# Refining an antibody against a RelE/ParE family toxin

The target is a RelE/ParE family toxin from a type II toxin-antitoxin system of an unclassified Brevundimonas. The site combines a largely nonpolar helical surface with the N-terminal segment and a nearby strand, and includes several acidic residues.

Target sequence: MEIASIRHKALRQFAETGRSKGLPAALVGRLTNILAYIDAIATEDELLFPPNFGAHRLTGDRAGVWSLVLTRNWRLTFRVTPDLEIEDMDLEDYH

The binder is an antibody Fv, with heavy (HC) and light (LC) chains each numbered sequentially. Binder residues carry a chain label, and target residues do not.

Starting design: VH: QVQLQESGPGLVAPSQSLSITCTVSGFKLFLYRINWVRQPPGKGLEWLGMIGILDITTYNSALKSRLSISKDNSKSQVFLKMNSLHTDDTARYYCARTRHGRFDYWGQGTTVTVSS VL: DIVLTQSPASLSASVGETVTITCRASGNINNYLAWYQQKQGKSPQLLVYYASKLADGVPSRFSGSGSGTQYSLKINSLQPDDFGSYYCQHQLGFTVTFGGGTKLEIK

Folding the sequences together gives this model.
Amino acid sequence: MEIASIRHKALRQFAETGRSKGLPAALVGRLTNILAYIDAIATEDELLFPPNFGAHRLTGDRAGVWSLVLTRNWRLTFRVTPDLEIEDMDLEDYH
Amino acid sequence: QVQLQESGPGLVAPSQSLSITCTVSGFKLFLYRINWVRQPPGKGLEWLGMIGILDITTYNSALKSRLSISKDNSKSQVFLKMNSLHTDDTARYYCARTRHGRFDYWGQGTTVTVSS
Amino acid sequence: DIVLTQSPASLSASVGETVTITCRASGNINNYLAWYQQKQGKSPQLLVYYASKLADGVPSRFSGSGSGTQYSLKINSLQPDDFGSYYCQHQLGFTVTFGGGTKLEIK
């Protein structure tokens, strides 16, 4: 699925240049693996296939937003459009 | 306007290396997967490999030992290199953009002839 | 790896006829199948994706169908501009597979 926009500045720079400045160093390896997987899949349901991603949709005011576990305190979040594009990709600190 | 354009050497001797450049415009290269596909004269399409986010690559297993794909996101360019050329590598070479597991935009292709 | 088998390998038909080209997958591909048209001397162009959805600007006389392992491209009321080659394609994970192609010649 195409990643059409990345909201988080340091994540966008990482995706564009490979430079990880501004990202928690502990996330870089996992972000690399998750971004590669998301880029390669063709369907929304494939987000659920890796058991270690902890992928789920949020509820309430954030209904329709996907959340993936990076670490105990960090989440990768995004929307999937009806055209199967990923928008508003962001890193969230759940400290 | 999404556009892809290949530029290659035309004629190459056997045992040498092939280098082709795909120049893209109308989209942010770093977000999209670009594929290389070739077509020998009068024959079908053969997928060679791809490069995607964070320069992650995958190759056709039959050709993997001879292929290298790289890119420069700042120049909007994708590069194909193939080593140890044979006359069977004579083909039209295309770059194409992936969208949802399918190729929505193709370059016009560049013909490479491998001949002494 | 998925193997795609197209049939027929070549086909001749007259303007105004209806033709059907088939693509068979070696395993279930869950409708993740695309069809491409390649006119002589030109690049391939996307016609159909997700087995049955028409790409933008494709005439409604083209239609895709199928499920599981069996898929078809149908061209109603052939026009002179429809001659060329047709390919099916699937992607599973990172691996891309093309069918062998079908050459359509207009009588």

All structures and outcomes here are computed, and none has been confirmed by experiment. Each variant is built from and compared with the current lead, the best design so far.

## 1. LC Tyr32→Glu

LC Tyr32, in CDR-L1, rests against the target's Thr43. Following its replacement with glutamate, the complex shows improved predicted binding, and this variant becomes the current lead.

The glutamate only grazes Ala42 and Thr43, and HC Ile53 loses contact with Leu35. The aromatic ring seems dispensable, but the contacts do not explain the gain.

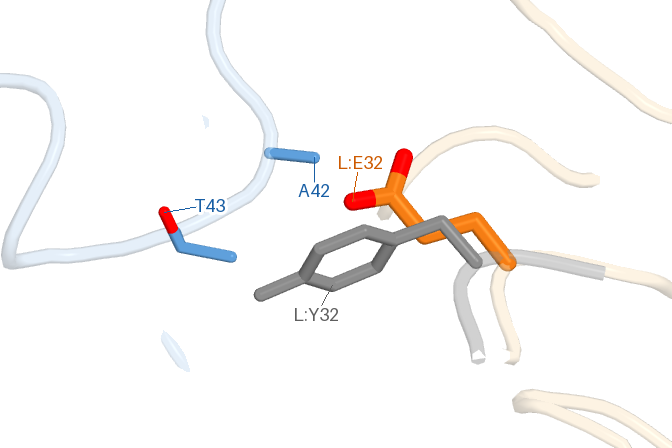
LC Tyr32→Glu beside Ala42 and Thr43, with the old side chain in gray, the new one in orange and target residues in blue. These views use one predicted model apiece and draw its polar contacts as dashes; the description keeps to bonds found in a majority of the models.

## 2. HC Arg99→Asn

In CDR-H3, HC Arg99 lies against Glu2 and forms a salt bridge with Glu85. With asparagine here, modelled binding gets worse, so arginine stays.

Asparagine makes no lasting target contact, and the antibody shifts, gaining contacts with Leu35, Ala36 and Ala40 while losing others with Glu2, Ile3 and Ala15. A short, neutral side chain probably cannot anchor the loop to this acidic patch.

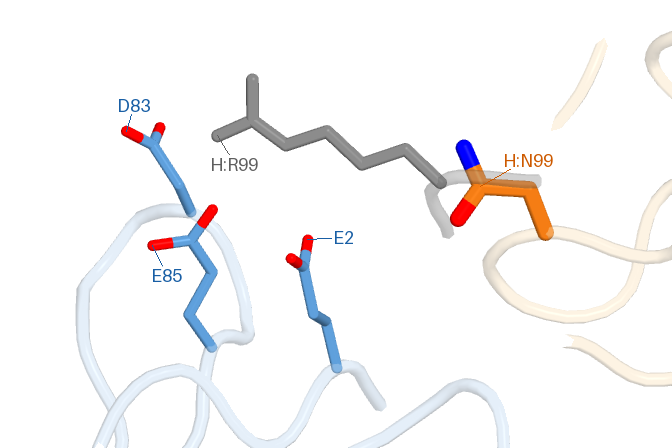
HC Arg99→Asn with target residues Glu2, Asp83 and Glu85.

## 3. HC Ile53→Met

HC Ile53, in CDR-H2, touches Ala15 and Asp39. For binding to the target, methionine is predicted to be harmful, and the current lead stands.

Methionine reaches Ile3, Ala15 and Leu35, and its backbone hydrogen-bonds to Asp39. Wider contact need not mean a better fit: the cost of ordering a flexible side chain may outweigh the extra packing.

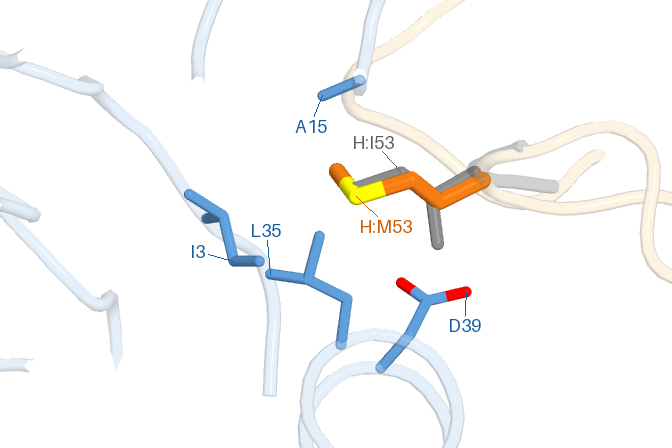
HC Ile53→Met among target residues Ile3, Ala15, Leu35 and Asp39.

## 4. HC Leu31→Met

HC Leu31, in CDR-H1, makes hydrophobic contact with Ile3 and Ile6. The methionine substitution compromises predicted affinity and is dropped.

The new side chain keeps Ile3 but trades Ile6 for Ala4. Branched leucine may fit the two isoleucines more snugly, and a small alanine offers little surface in return.

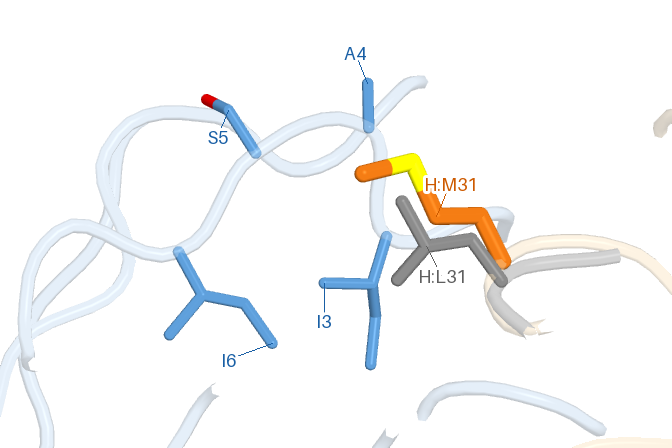
HC Leu31→Met alongside target residues Ile3 through Ile6.

## 5. HC Arg99→Ile

Isoleucine now replaces HC Arg99, the partner of Glu2 and Glu85. The bottom line is poorer computed binding, and arginine is retained.

Isoleucine still touches Glu2 but cannot form the salt bridge. Asparagine also lost Glu85, which suggests that a polar link to that carboxylate matters more than packing alone.

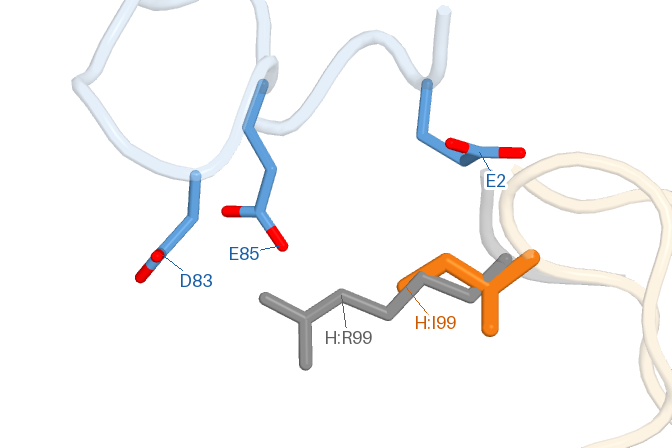
HC Arg99→Ile near target residues Glu2, Asp83 and Glu85.

## 6. HC His100→Glu

HC His100, in CDR-H3, hydrogen-bonds to Glu2 through both backbone and side chain. It also bonds to the backbones of Asp83 and Leu84 and leans on Leu84. Following the change to glutamate, the complex shows severely impaired predicted binding, so histidine stays.

The variant cannot be placed reliably on the target, leaving its contacts unknown. A likely cause is repulsion, since the new carboxylate would sit among Glu2, Asp83 and Glu85 and could not donate hydrogen bonds as histidine can.

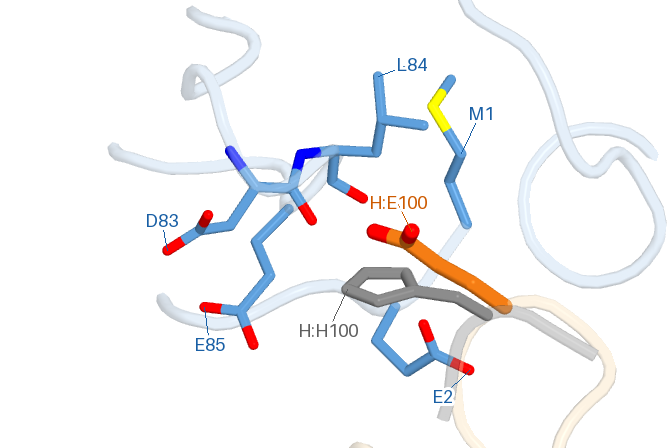
HC His100→Glu laid onto the earlier design's pose, with target residues Met1, Glu2, Asp83, Leu84 and Glu85.

## 7. HC Arg33→Lys

In the current lead, HC Arg33 of CDR-H1 forms salt bridges with Glu2 and Asp39, also packing against Asp39 and hydrogen-bonding to its backbone. With lysine, modelled binding gets better, and the substitution is carried forward.

Lysine keeps all those interactions. HC Ile53 gains contact with Leu35 and a backbone hydrogen bond to Asp39, while Glu2 loses its packing with HC Arg99 and a hydrogen bond from HC His100. The smaller cation may fit better between the two acids, though the contacts do not settle this.

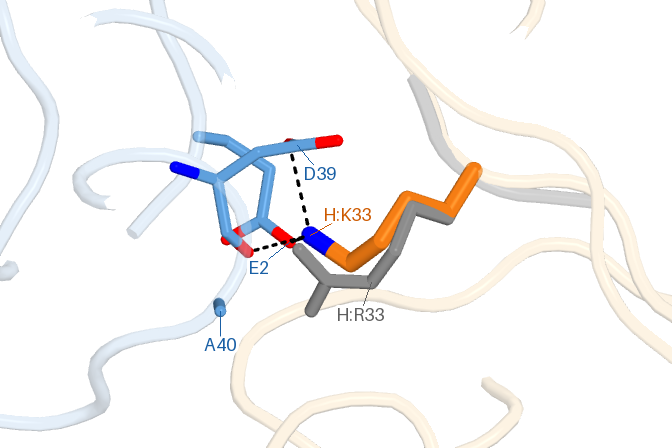
HC Arg33→Lys with target residues Glu2, Asp39 and Ala40.

## 8. HC Thr98→Val

HC Thr98, in CDR-H3, only brushes Glu2. For predicted binding, valine is beneficial, and it joins the current lead.

Valine makes equally little contact, but HC Arg99 and HC His100 now pack against Glu2, while HC Tyr32 ceases to. Exchanging a hydroxyl for a methyl preserves the branched shape and may help indirectly by adjusting how the loop sits.

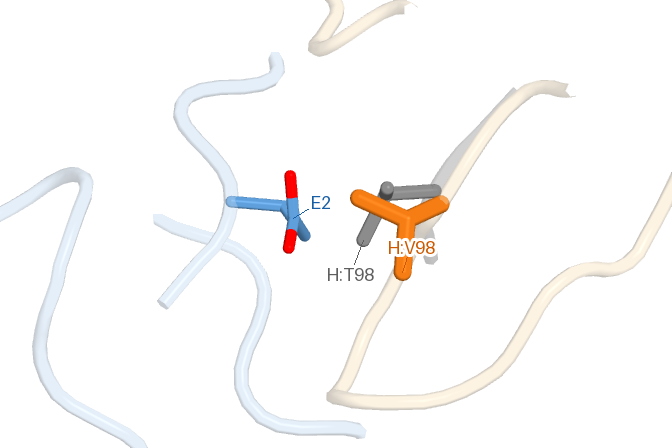
HC Thr98→Val near the target's Glu2.

## 9. HC Gly52→Ala

HC Gly52, in CDR-H2, has only marginal contact with Asp39. The alanine substitution boosts computed affinity and is kept.

Alanine likewise hardly meets Asp39, and HC Ile53 loses Leu35, so no new contact accounts for the result. Alanine restricts the backbone more than glycine does and might steady the loop.

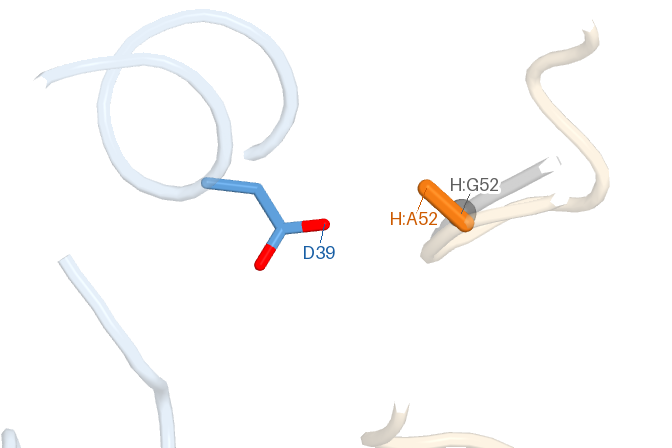
HC Gly52→Ala near the target's Asp39.

## 10. HC Arg99→His

HC Arg99, which lies against Glu2 and pairs with Glu85, is changed to histidine. The upshot is essentially unaffected predicted binding, and the current lead keeps arginine.

Histidine maintains the Glu2 contact and hydrogen-bonds to Glu85. Read alongside asparagine and isoleucine, this suggests that engaging Glu85 matters and that a hydrogen bond can stand in for the salt bridge.

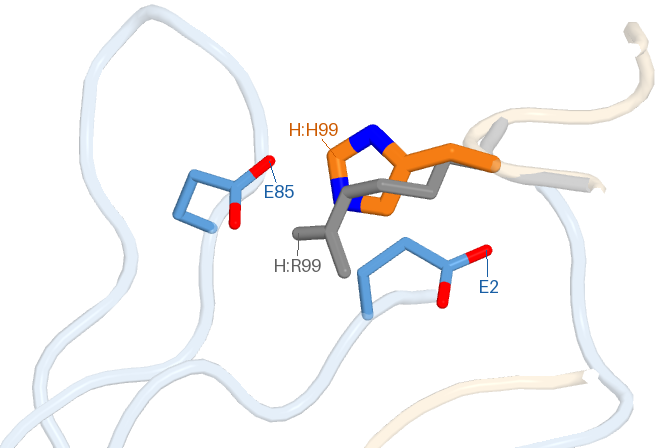
HC Arg99→His with target residues Glu2 and Glu85.

## 11. HC Lys33→Arg

HC Lys33 bridges Glu2 and Asp39, now in a design containing HC Val98 and HC Ala52. Following a return to arginine, the complex shows greatly impaired modelled binding, so lysine remains.

Arginine holds Asp39 but loses Glu2. HC His100 also stops packing against Glu2 and Leu84, and HC Ile53 loses its backbone bond to Asp39. Arginine reached both acids in an earlier design, so its bulkier tip may be harder to accommodate in these altered loops.

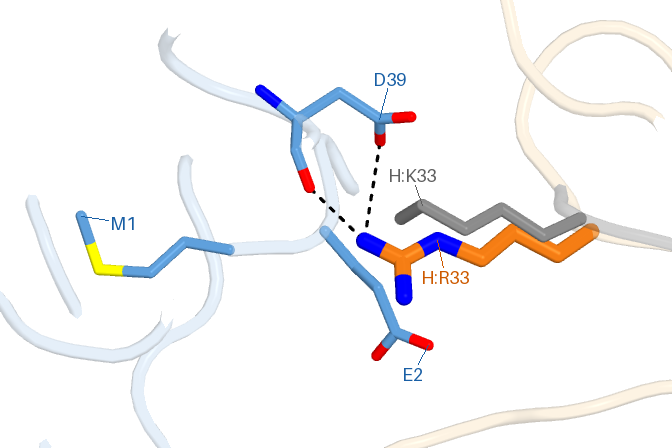
HC Lys33→Arg with target residues Met1, Glu2 and Asp39.

## 12. HC Ile53→Leu

HC Ile53 touches Ala15 and Asp39 and hydrogen-bonds to the latter through its backbone. When it comes to leucine, predicted binding stays about where it was, and isoleucine is retained.

Leucine keeps only the packing against Asp39, so the other contacts appear expendable. Given methionine's result in an earlier design, a compact, branched shape may count for more than reach.

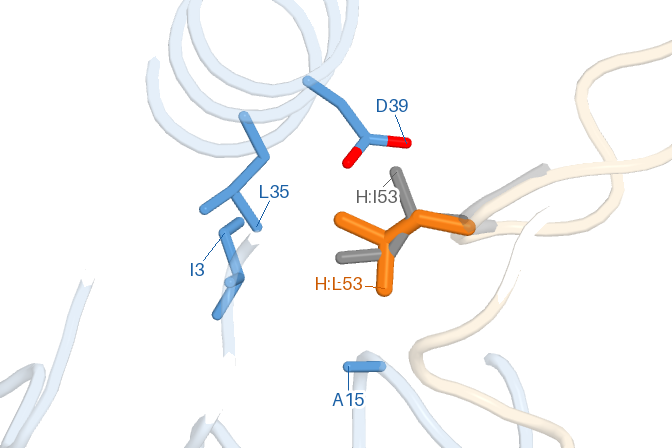
HC Ile53→Leu among target residues Ile3, Ala15, Leu35 and Asp39.

## 13. HC Phe30→Pro

HC Phe30, in CDR-H1, lies across Arg12, Ala15 and Glu16 on a target helix. For binding, proline is predicted to be very harmful, and it is not adopted.

Proline touches only Glu16. HC Leu31 picks up Ala15 and Glu16, and HC Leu54 gains a backbone-to-backbone bond with Ala15, but hydrogen bonds from HC Ile53 to Asp39 and HC His100 to Glu85 disappear. Losing the broad ring and constraining the backbone probably both contribute.

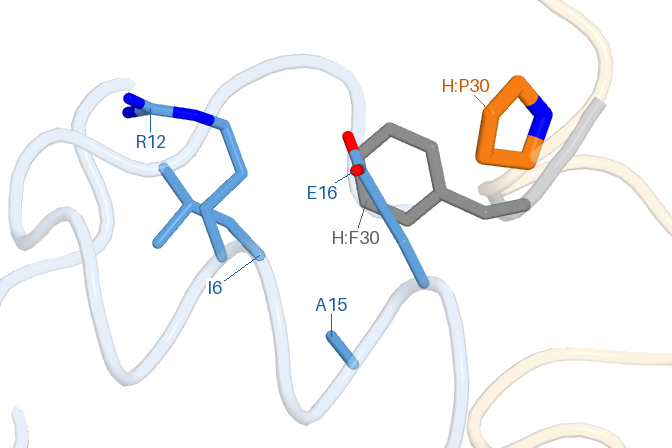
HC Phe30→Pro with target residues Ile6, Arg12, Ala15 and Glu16.

## 14. LC Phe94→Leu

LC Phe94, in CDR-L3, sits against Asp39 and Ala40. The leucine substitution leaves expected affinity about the same, and the current lead is unchanged.

Leucine retains only Ala40, while HC Lys33 gains a hydrogen bond to the backbone of Met1. A smaller hydrophobic group seems sufficient here.

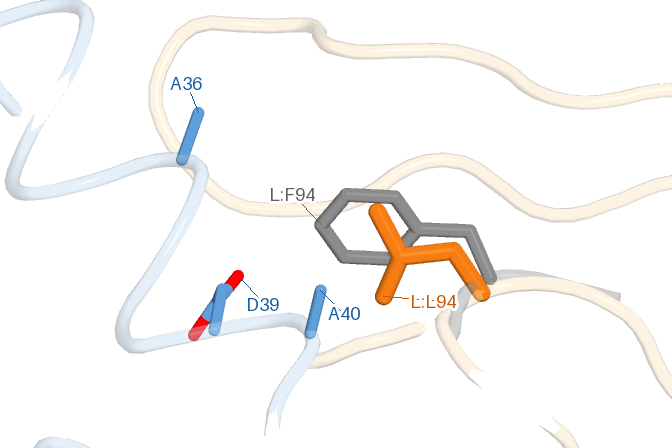
LC Phe94→Leu beside target residues Ala36, Asp39 and Ala40.

## 15. HC Phe30→Tyr

Tyrosine adds a hydroxyl to the HC Phe30 ring that covers Arg12, Ala15 and Glu16. The bottom line is little change in computed binding, so phenylalanine stays.

Tyrosine preserves that packing, although HC His100 loses its bond to the Asp83 backbone. The contrast with proline suggests that this helix favors an aromatic face, with or without the hydroxyl.

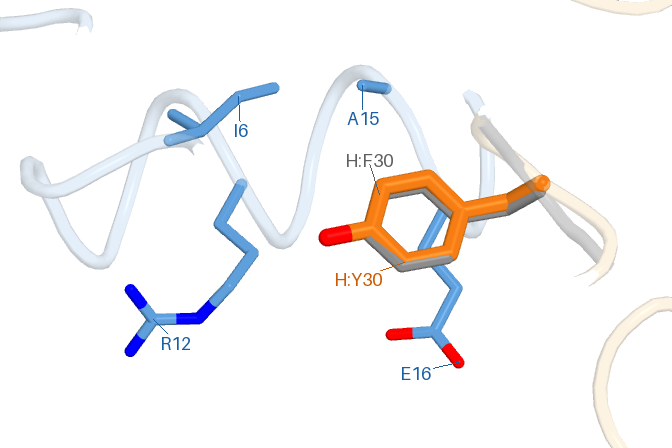
HC Phe30→Tyr with target residues Ile6, Arg12, Ala15 and Glu16.

## The resulting design

The best design is variant 9, which combines LC Tyr32→Glu, HC Arg33→Lys, HC Thr98→Val and HC Gly52→Ala. Its predicted binding is far better than that of the starting design, and its interface is modelled with confidence.

Final sequence: VH: QVQLQESGPGLVAPSQSLSITCTVSGFKLFLYKINWVRQPPGKGLEWLGMIAILDITTYNSALKSRLSISKDNSKSQVFLKMNSLHTDDTARYYCARVRHGRFDYWGQGTTVTVSS VL: DIVLTQSPASLSASVGETVTITCRASGNINNELAWYQQKQGKSPQLLVYYASKLADGVPSRFSGSGSGTQYSLKINSLQPDDFGSYYCQHQLGFTVTFGGGTKLEIK

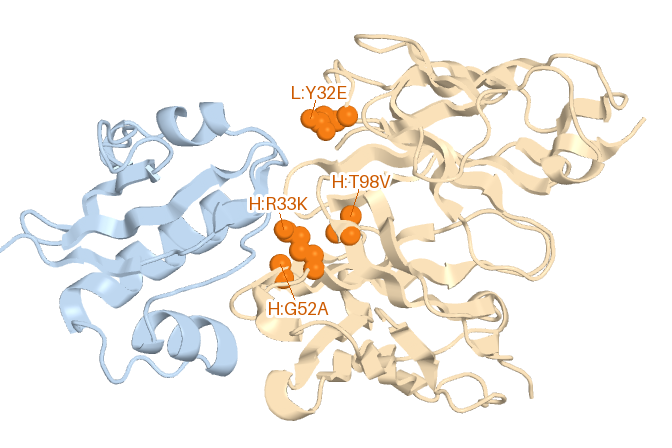
The whole final complex, with the target in pale blue, the binder in pale orange and side chains that differ from the start as orange spheres.

## What this target wants

The predictions favor a heavy chain that meets the target's acids with positive charges and hydrogen-bond donors. That means lysine at HC 33 between Glu2 and Asp39, histidine at HC 100 against Glu2 and Asp83 through Glu85, and arginine or histidine at HC 99 to engage Glu85.

For packing, they favor an aromatic ring at HC 30, leucine at HC 31, isoleucine or leucine at HC 53, and phenylalanine or leucine at LC 94. HC Leu54 and HC Ile56 also cover the helical surface, though neither is varied. At the margins, HC Val98, HC Ala52 and LC Glu32 are preferred despite scant target contact.

The predictions argue most strongly against glutamate at HC 100, proline at HC 30 and, in the final loops, arginine at HC 33. They also disfavor methionine at HC 31 or HC 53, and side chains at HC 99 that let go of Glu85.